Reading a nanobody interface with a putative quinol monooxygenase

The starting design is a 122-residue nanobody that sits across helices and strands of its target, a putative quinol monooxygenase from Pseudomonas putida. Every structure here, and every gain, loss or tie, is a computed estimate rather than a measurement.

Target sequence: MHTPATSTVEVTLCTGQCARILPHLHAIAQHARSVSGCIDCTVLQSSADPDVWVISSRWRSESALLHYFEHAPESVFSQLLDSGAIGSLSFTRFVPVEPPSPLQTLPQRCHP

Starting nanobody: QVQLVESGGGLVQAGGSLRLSCAASGLPSNIAVIGWFRQAPGKEREFVAAIVLGSTKQYADSVKGRFTISRDNSKNTQYLQMNSLKPEDTAVYYCAASVIVNLYNPDRYAYWGQGTQVTVSS

Predicted starting complex, target first:
């Protein structure tokens, strides 16, 4: 049994480029969904900044996530990167945090 | 601590080839880009090539078809194969890495090697 993993690819566009890149973002998400080990992949736009987009993908394991990014065909991201529309791109990986057991939870403070 | 160490530079005649290596250690797990910049005397540092998100190769127009970037994950080493070298390829070549991809802007790269000199004679 493997722990699910999540990645985000956050793309900040050069101003006014959103219509040009949207088909590329959807193509990336469609490709990820077709890969074994992918649970889901979603394209999101920031409600506060229309030039900020996130491709969020969930994987059955961290190894599936890493394998995908290490072996993805170059064409998956190359059209986006070649478009000239990208100001910056960042990549983040997340692992789930197991909630405390209800029987053994001690009081504690978490500040987001 | 992060270290990027370049090697493989040298003197070569025009039309020749060199292979640069960048040995990386201590990089954060969320590195999104590892690539190469070059700086000729009196010029600004310019983008050469990079691997983005572990597999996506990007090249400056001036080197497409002549340079090939590759990576050996077992050795934490990235390679730049430079073929059909021209005198205008003469520069110090730097390996650079970042958690944020802004391919062409060297100021957006957080980690840098010391550089290796490539000299192409006519």
């Amino acid at each position: 049994m493997h722990t699910p993993a999540t990645s985000t690819v956050e793309v900040t566009l050069c101003t006014g480029q959103c219509a040009r890149i949207l088909p590329h973002l959807h193509a990336i998400a469609q490709h990820a969904r077709s890969v074994s080990g992918c649970i889901d992949c979603t394209v999101l736009q920031s409600s506060a900044d229309p030039d900020v987009w996130v491709i969020s993908s969930r994987w059955r394991s961290e190894s599936a996530l890493l394998h995908y990014f290490e072996h993805a065909p170059e064409s998956v991201f190359s059209q986006l990167l070649d478009s000239g529309a990208i100001g910056s791109l960042s990549f983040t990986r997340f692992v789930p945090v197991e909630p405390p057991s209800p029987l053994q939870t001690l009081p504690q403070r978490c500040h987001p | 601590q992060v270290q990027l160490v370049e090697s493989g530079g040298g003197l070569v005649q025009a039309g020749g080839s060199l292979r640069l290596s960048c040995a990386a250690s201590g990089l954060p797990s969320n590195i999104a880009v590892i690539g190469w910049f070059r700086q000729a005397p009196g010029k600004e540092r310019e983008f050469v090539a990079a691997i983005v998100l572990g597999s996506t190769k990007q090249y400056a127009d001036s080197v497409k078809g002549r340079f090939t970037i590759s990576r050996d994950n077992s050795k934490n080493t990235q390679y730049l194969q430079m073929n059909s070298l021209k005198p205008e390829d003469t520069a110090v070549y730097y390996c650079a890495a970042s958690v944020i991809v802004n391919l062409y802007n060297p100021d957006r790269y957080a980690y840098w090697g010391q550089g290796t000199q490539v000299t192409v004679s006519s």

Numbering runs sequentially along each chain, with no antibody scheme. The binder's CDR2 makes most of the contacts. Its L53 lies against a hydrophobic patch formed by target V9, F69, F77, L89 and F91, while its S55 hydrogen-bonds to the backbone of target F69 and A72 and touches E70. Binder V52, T56, K57 and Q58 rest along the helical residues E74, F77, S78, L81 and D82.

In CDR3, V101 pairs backbone to backbone with target strand residue L89, and N102 bonds to the backbone of target G87. In CDR1, the backbone of S29 bonds to target R93. Each candidate edits the binder and is compared with the template, meaning the best design so far.

We begin with T56→I and I100→K versus the template: predicted weaker. In CDR2, the isoleucine keeps threonine's contact with target F77 but loses S78. In CDR3, the lysine settles against target S90, which I100 only grazed. Binder L53 also loses target L89, and S55 loses its bond to target A72, so the pair may unsettle CDR2.

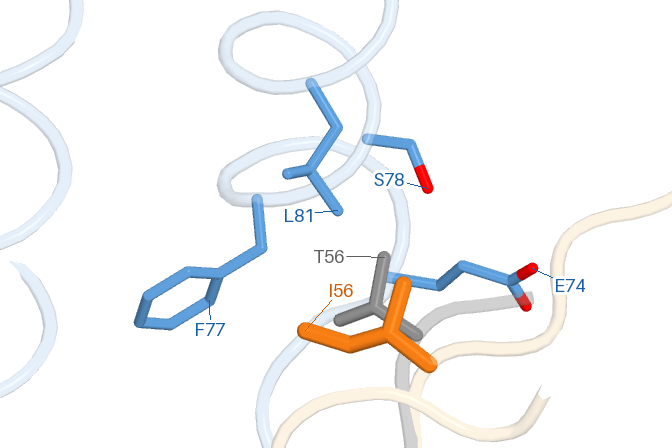
T56→I near target E74, F77, S78 and L81, with the old side chain gray, the new one orange and the target blue. The close-ups each come from a single predicted structure, whose polar contacts are dashed; the description keeps to bonds found in a majority of the models.

Relative to the template, S55→T with I100→T is predicted to bind far worse. No reliable pose emerges, so there are no new contacts to read. Threonine retains serine's hydroxyl but adds a methyl group close to the target backbone at F69 and A72. Crowding is possible, although the polar edit at 100 could also contribute.

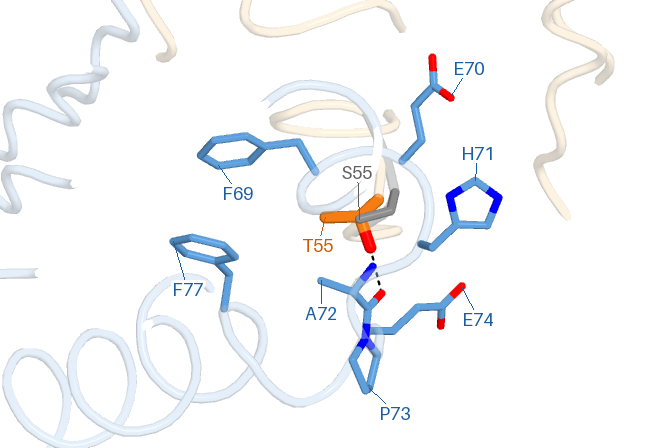
S55→T beside target F69, E70 and A72.

The candidate with L53→F and V99→F is computed to lower affinity. Both edits enlarge a hydrophobic side chain, one on the target's hydrophobic patch and the other in CDR3, at the fringe of target L89, S90 and F91. The pose is too uncertain to show whether either ring fits.

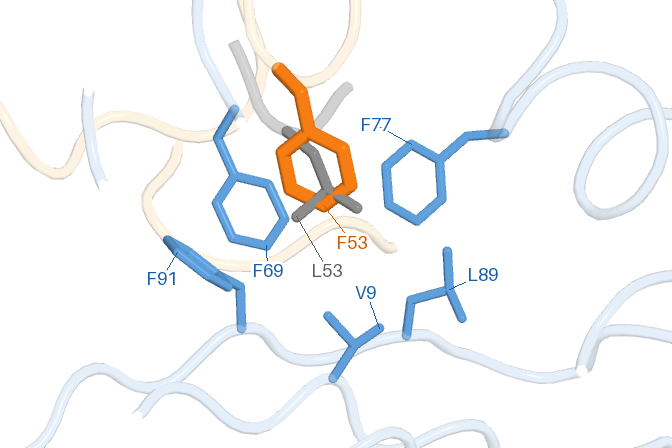
L53→F among target V9, F69, F77, L89 and F91.

As I read the prediction, R108→A is a non-event for binding. Neither the arginine nor the alanine at this CDR3 position holds a steady contact with the target, which would explain why a long, charged side chain is dispensable. A tie leaves the template unchanged.

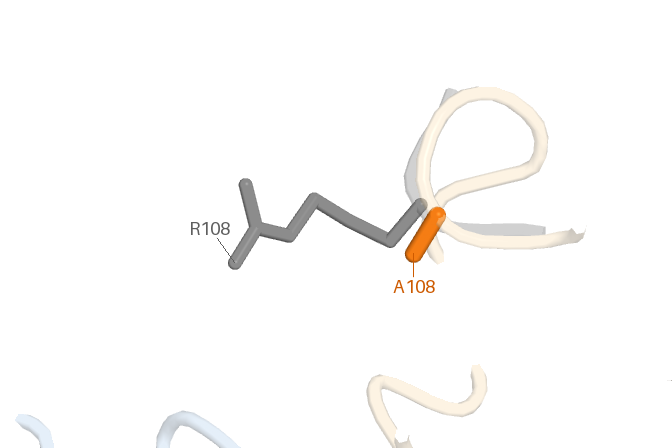
R108→A, with no target residue close enough to draw.

With G54→Q and T56→W, predicted binding goes down sharply. Binder G54 only brushes target F69 and E70, and T56 lies against target F77 and S78. The candidate has no trustworthy pose. Glycine allows backbone shapes that other residues resist, and tryptophan needs much more room than threonine, so either edit could disturb CDR2.

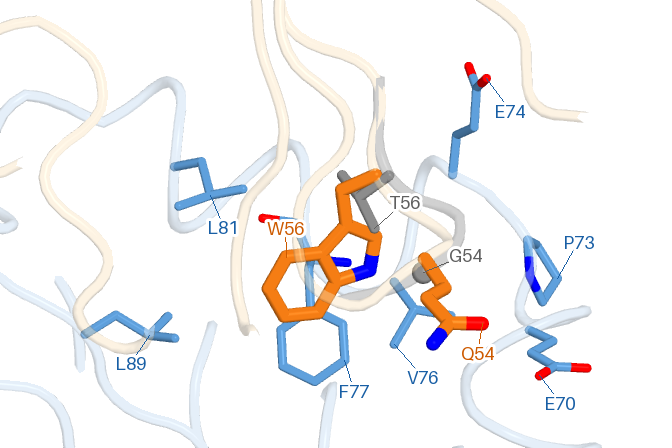
G54→Q and T56→W laid onto the earlier design's pose, near target E70, E74, F77 and L81.

Next, Q58→R versus the template: predicted stronger. The glutamine touched target L81 and hydrogen-bonded to D82. Arginine instead forms a salt bridge with D82, lies against S78 and bonds to both its side chain and its backbone. A long, positive hydrogen-bond donor seems well matched to this acidic helical surface, even though binder T56 gives up target F77 and S78. R58 is carried into the template.

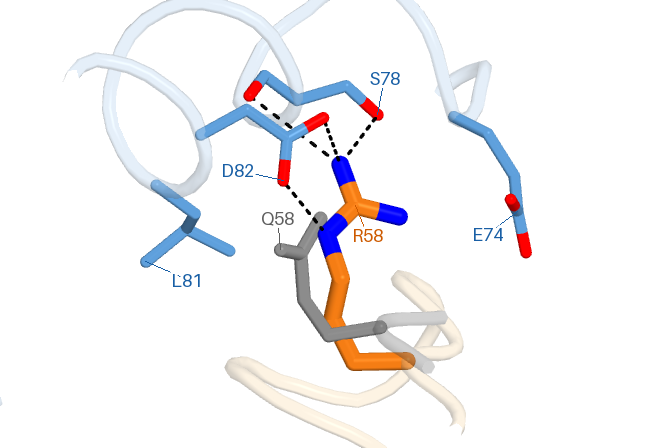
Q58→R with target E74, S78, L81 and D82.

Relative to this new template, T56→I alone is expected to bind worse. The threonine now rests on target L81, whereas isoleucine contacts E74 and F77. Binder S55 loses its bond to target A72, as in the earlier candidate containing this edit, and binder K57 stops packing against target E74. The larger, nonpolar side chain appears to shift its neighbors out of place.

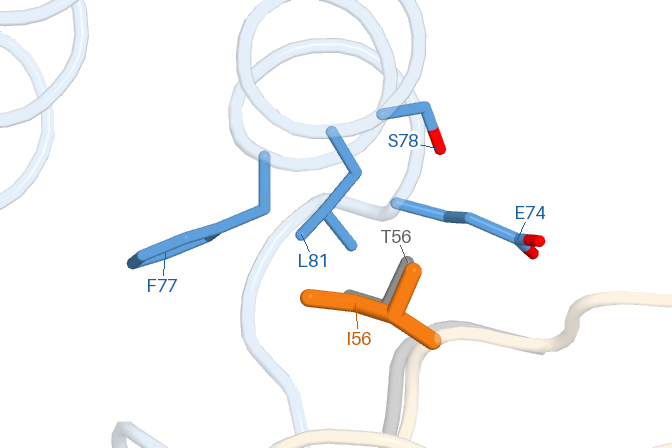
T56→I among target E74, F77, S78 and L81.

The L53→P candidate is predicted to lower affinity greatly. In the template, the leucine reaches target F77, L89 and F91, and with proline no dependable pose is found. Proline is shorter and restricts the backbone, so it probably both vacates the hydrophobic patch and distorts the loop.

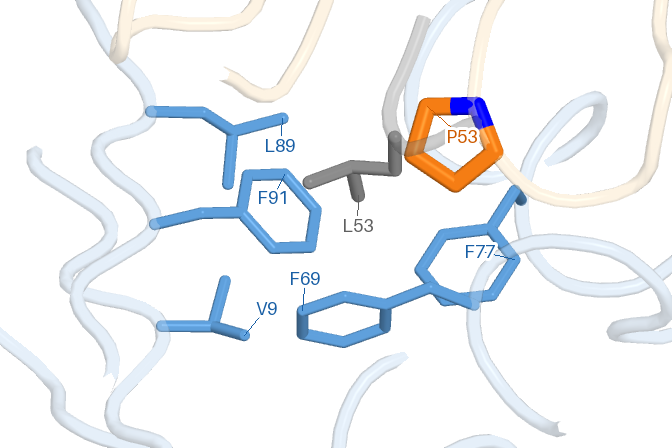
L53→P facing target V9, F69, F77, L89 and F91.

I read L53→F with G54→D as a large predicted loss for binding. The phenylalanine keeps leucine's partners and adds target V9 and F69, the aspartate meets target F77, and binder T56 and R58 gain contacts with target E74. However, binder S29 loses a bond to target R93, S55 loses its bond to A72, and K57 loses packing against E74.

New contacts need not mean a better fit. A negative charge beside an aromatic ring and near acidic residues may be costly, but the two edits cannot be separated here.

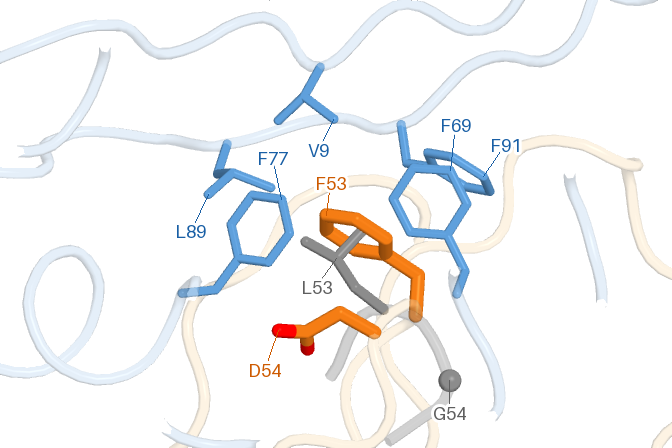
L53→F and G54→D near target V9, F69, F77, L89 and F91.

With S55→T and K57→T, modelled binding falls steeply. The serine bonded to the backbone of target F69 and A72, and the lysine lay along target E74. No credible pose remains. The candidate both adds a branch at 55 and removes a positive charge beside an acidic residue, and either could matter.

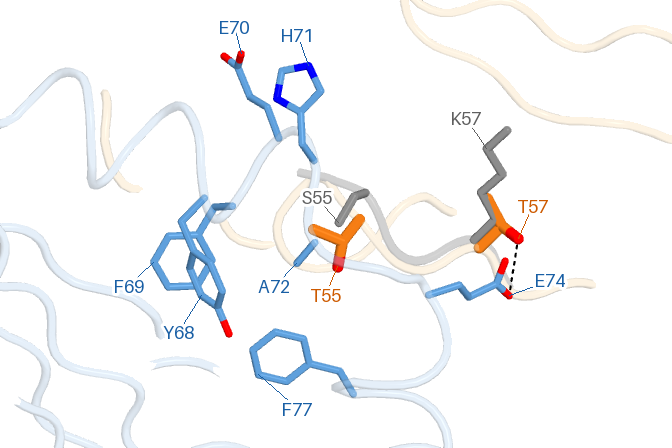
S55→T and K57→T near target F69, E70, A72 and E74.

Now L53→I with K57→R versus the template: predicted equivalent. Isoleucine keeps target F77, L89 and F91 and adds F69. Arginine forms a salt bridge with target E74 where lysine had a backbone hydrogen bond, while binder S29 loses a bond to target R93. Both edits preserve the side chain's character, which may be why the pair is tolerated. Neither is carried forward.

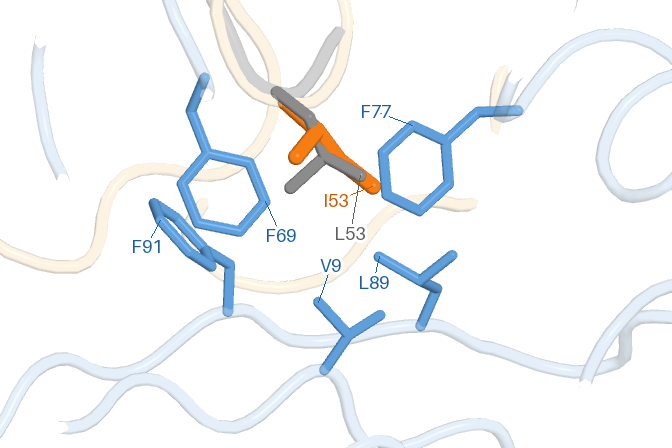
L53→I against target V9, F69, F77, L89 and F91.

Relative to the template, S55→T on its own is predicted to bind far worse. Threonine still bonds to the backbone of target A72, but the bond to F69 and the contact with E70 disappear. One added methyl group is enough, which suggests that serine's hydroxyl must be precisely placed. This edit could also account for much of the loss in the earlier pairs containing it.

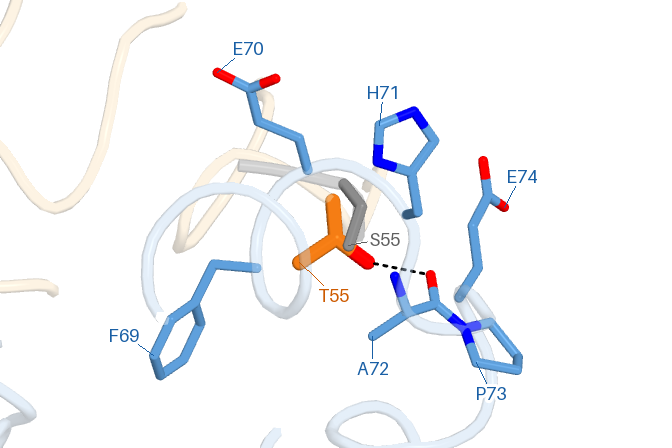
S55→T with target F69, E70, A72 and E74.

The candidate with S55→I and V99→H is modelled as lowering affinity. Isoleucine has no hydroxyl, so it trades the bonds to the target backbone for packing against F69, A72, E74 and F77. Histidine, like valine, only skims the target strand. Binder L53 gains target F69, and T56 gains a bond to the backbone of target E74. These contacts may partly compensate, making the loss milder than with threonine, so bulk alone does not explain position 55.

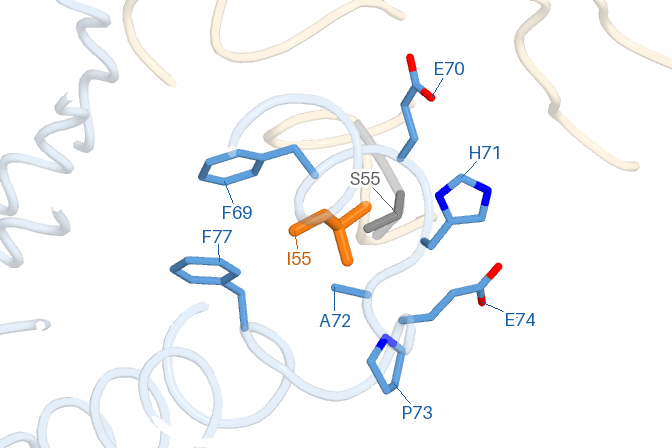
S55→I near target F69, A72, E74 and F77.

To my eye, S29→D with R108→A is a predicted gain for binding. In CDR1, aspartate keeps the backbone bond to target R93 and replaces serine's side-chain hydrogen bond with a salt bridge and packing. Binder K57 loses its packing against target E74. Position 108 still has no steady contact, and its edit was neutral in an earlier template, so the new charge pair is the likelier cause. Both edits enter the template.

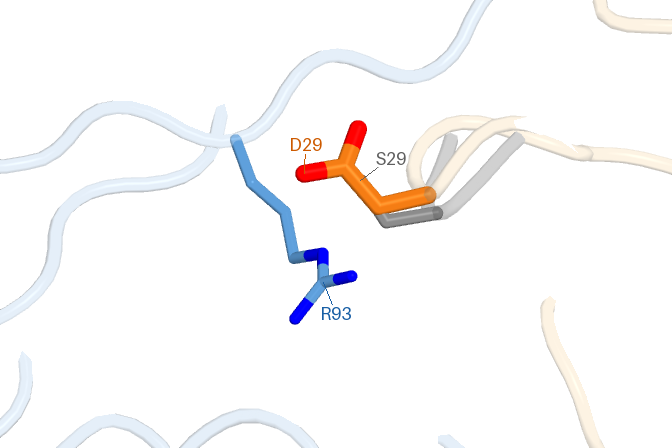
S29→D beside target R93.

With V99→P and N102→R, predicted binding goes up. Proline, like valine, makes only glancing contact with target L89, S90 and F91. Arginine lies against target S88, whereas the template's asparagine by now merely grazes G87. The added packing may help, and proline may stiffen CDR3 near its pairing with the target strand, but neither edit is tested alone. Both are carried forward.

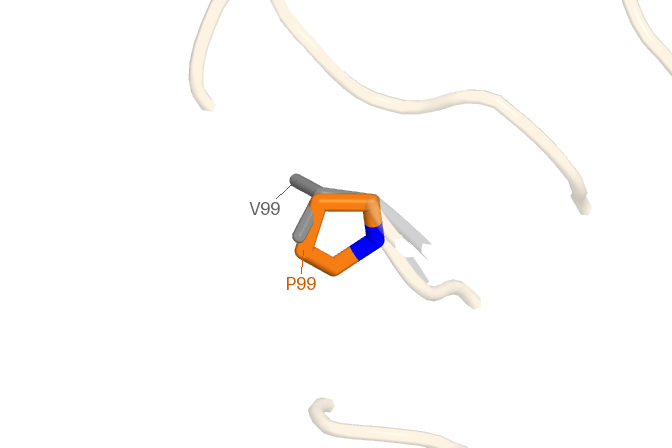
V99→P, with no target residue near enough to be shown.

Consider I100→V versus the template: predicted equivalent. Both side chains are branched and hydrophobic, and both only brush target S88, L89 and S90. The trimmed carbon apparently contributes little to the interface, and the template keeps I100.

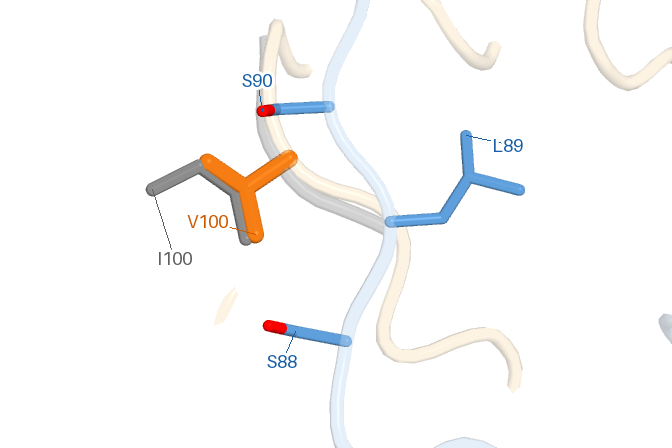
I100→V alongside target S88, L89 and S90.

Relative to the template, I31→K with A32→T is expected to bind far worse. These CDR1 residues sit at the edge of the hydrophobic patch, with I31 just reaching target F91 and A32 just reaching L89 and F91. The candidate yields no reliable pose. Such light contacts do not explain so large a loss, though added charge and polarity might disturb the patch or the loop's own packing.

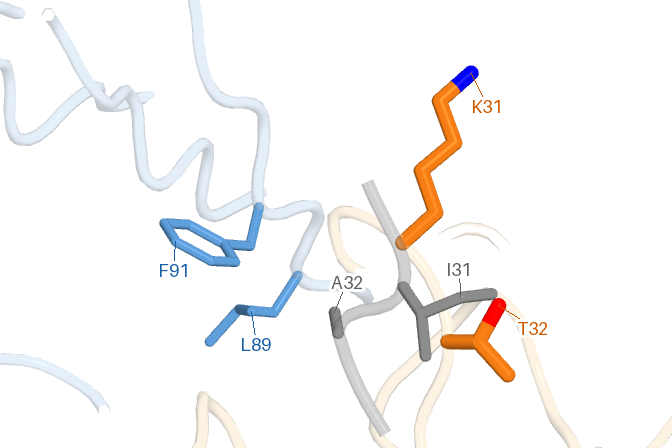
I31→K and A32→T near target L89 and F91.

The best design overall carries S29→D, Q58→R, V99→P, N102→R and R108→A. It is predicted to bind far better than the start, with moderate confidence in the modelled interface.

Final nanobody: QVQLVESGGGLVQAGGSLRLSCAASGLPDNIAVIGWFRQAPGKEREFVAAIVLGSTKRYADSVKGRFTISRDNSKNTQYLQMNSLKPEDTAVYYCAASPIVRLYNPDAYAYWGQGTQVTVSS

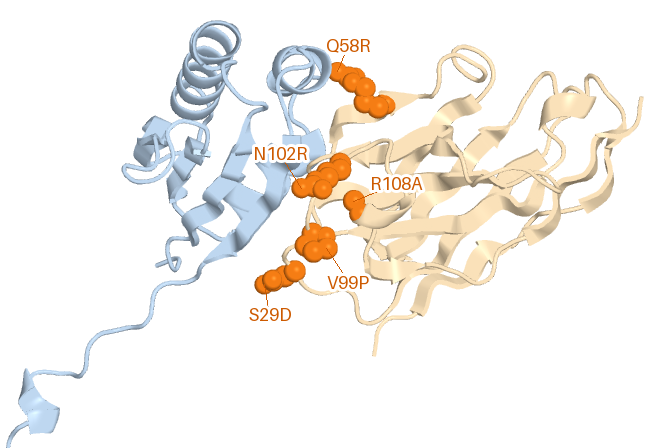
The whole final complex, with the target pale blue, the binder pale orange and the side chains that differ from the start as orange spheres.

For this target, the predictions favor a hydrophobic center bordered by matched charges. Binder position 53 wants a medium aliphatic side chain against target V9, F77, L89 and F91: leucine, or perhaps isoleucine. Position 55 wants serine, bonded to the backbone of target F69 and A72. Binder V52 and T56 rest on target L81, and framework N73 bonds to target E70.

At the borders, the predictions favor arginine at 58, which in the final design bridges target E74 and D82, lysine or arginine at 57, and aspartate at 29 opposite target R93. In CDR3, V101 maintains the pairing with target L89, and P99 and R102 are favored together. Position 100 accepts valine, and 108 can do without its arginine.

The models argue against proline at 53, threonine at 55 and isoleucine at 56. With less certainty, because these edits come only in pairs, they also discourage phenylalanine at 53, replacing G54, isoleucine at 55, tryptophan at 56 and polar side chains at 31 and 32.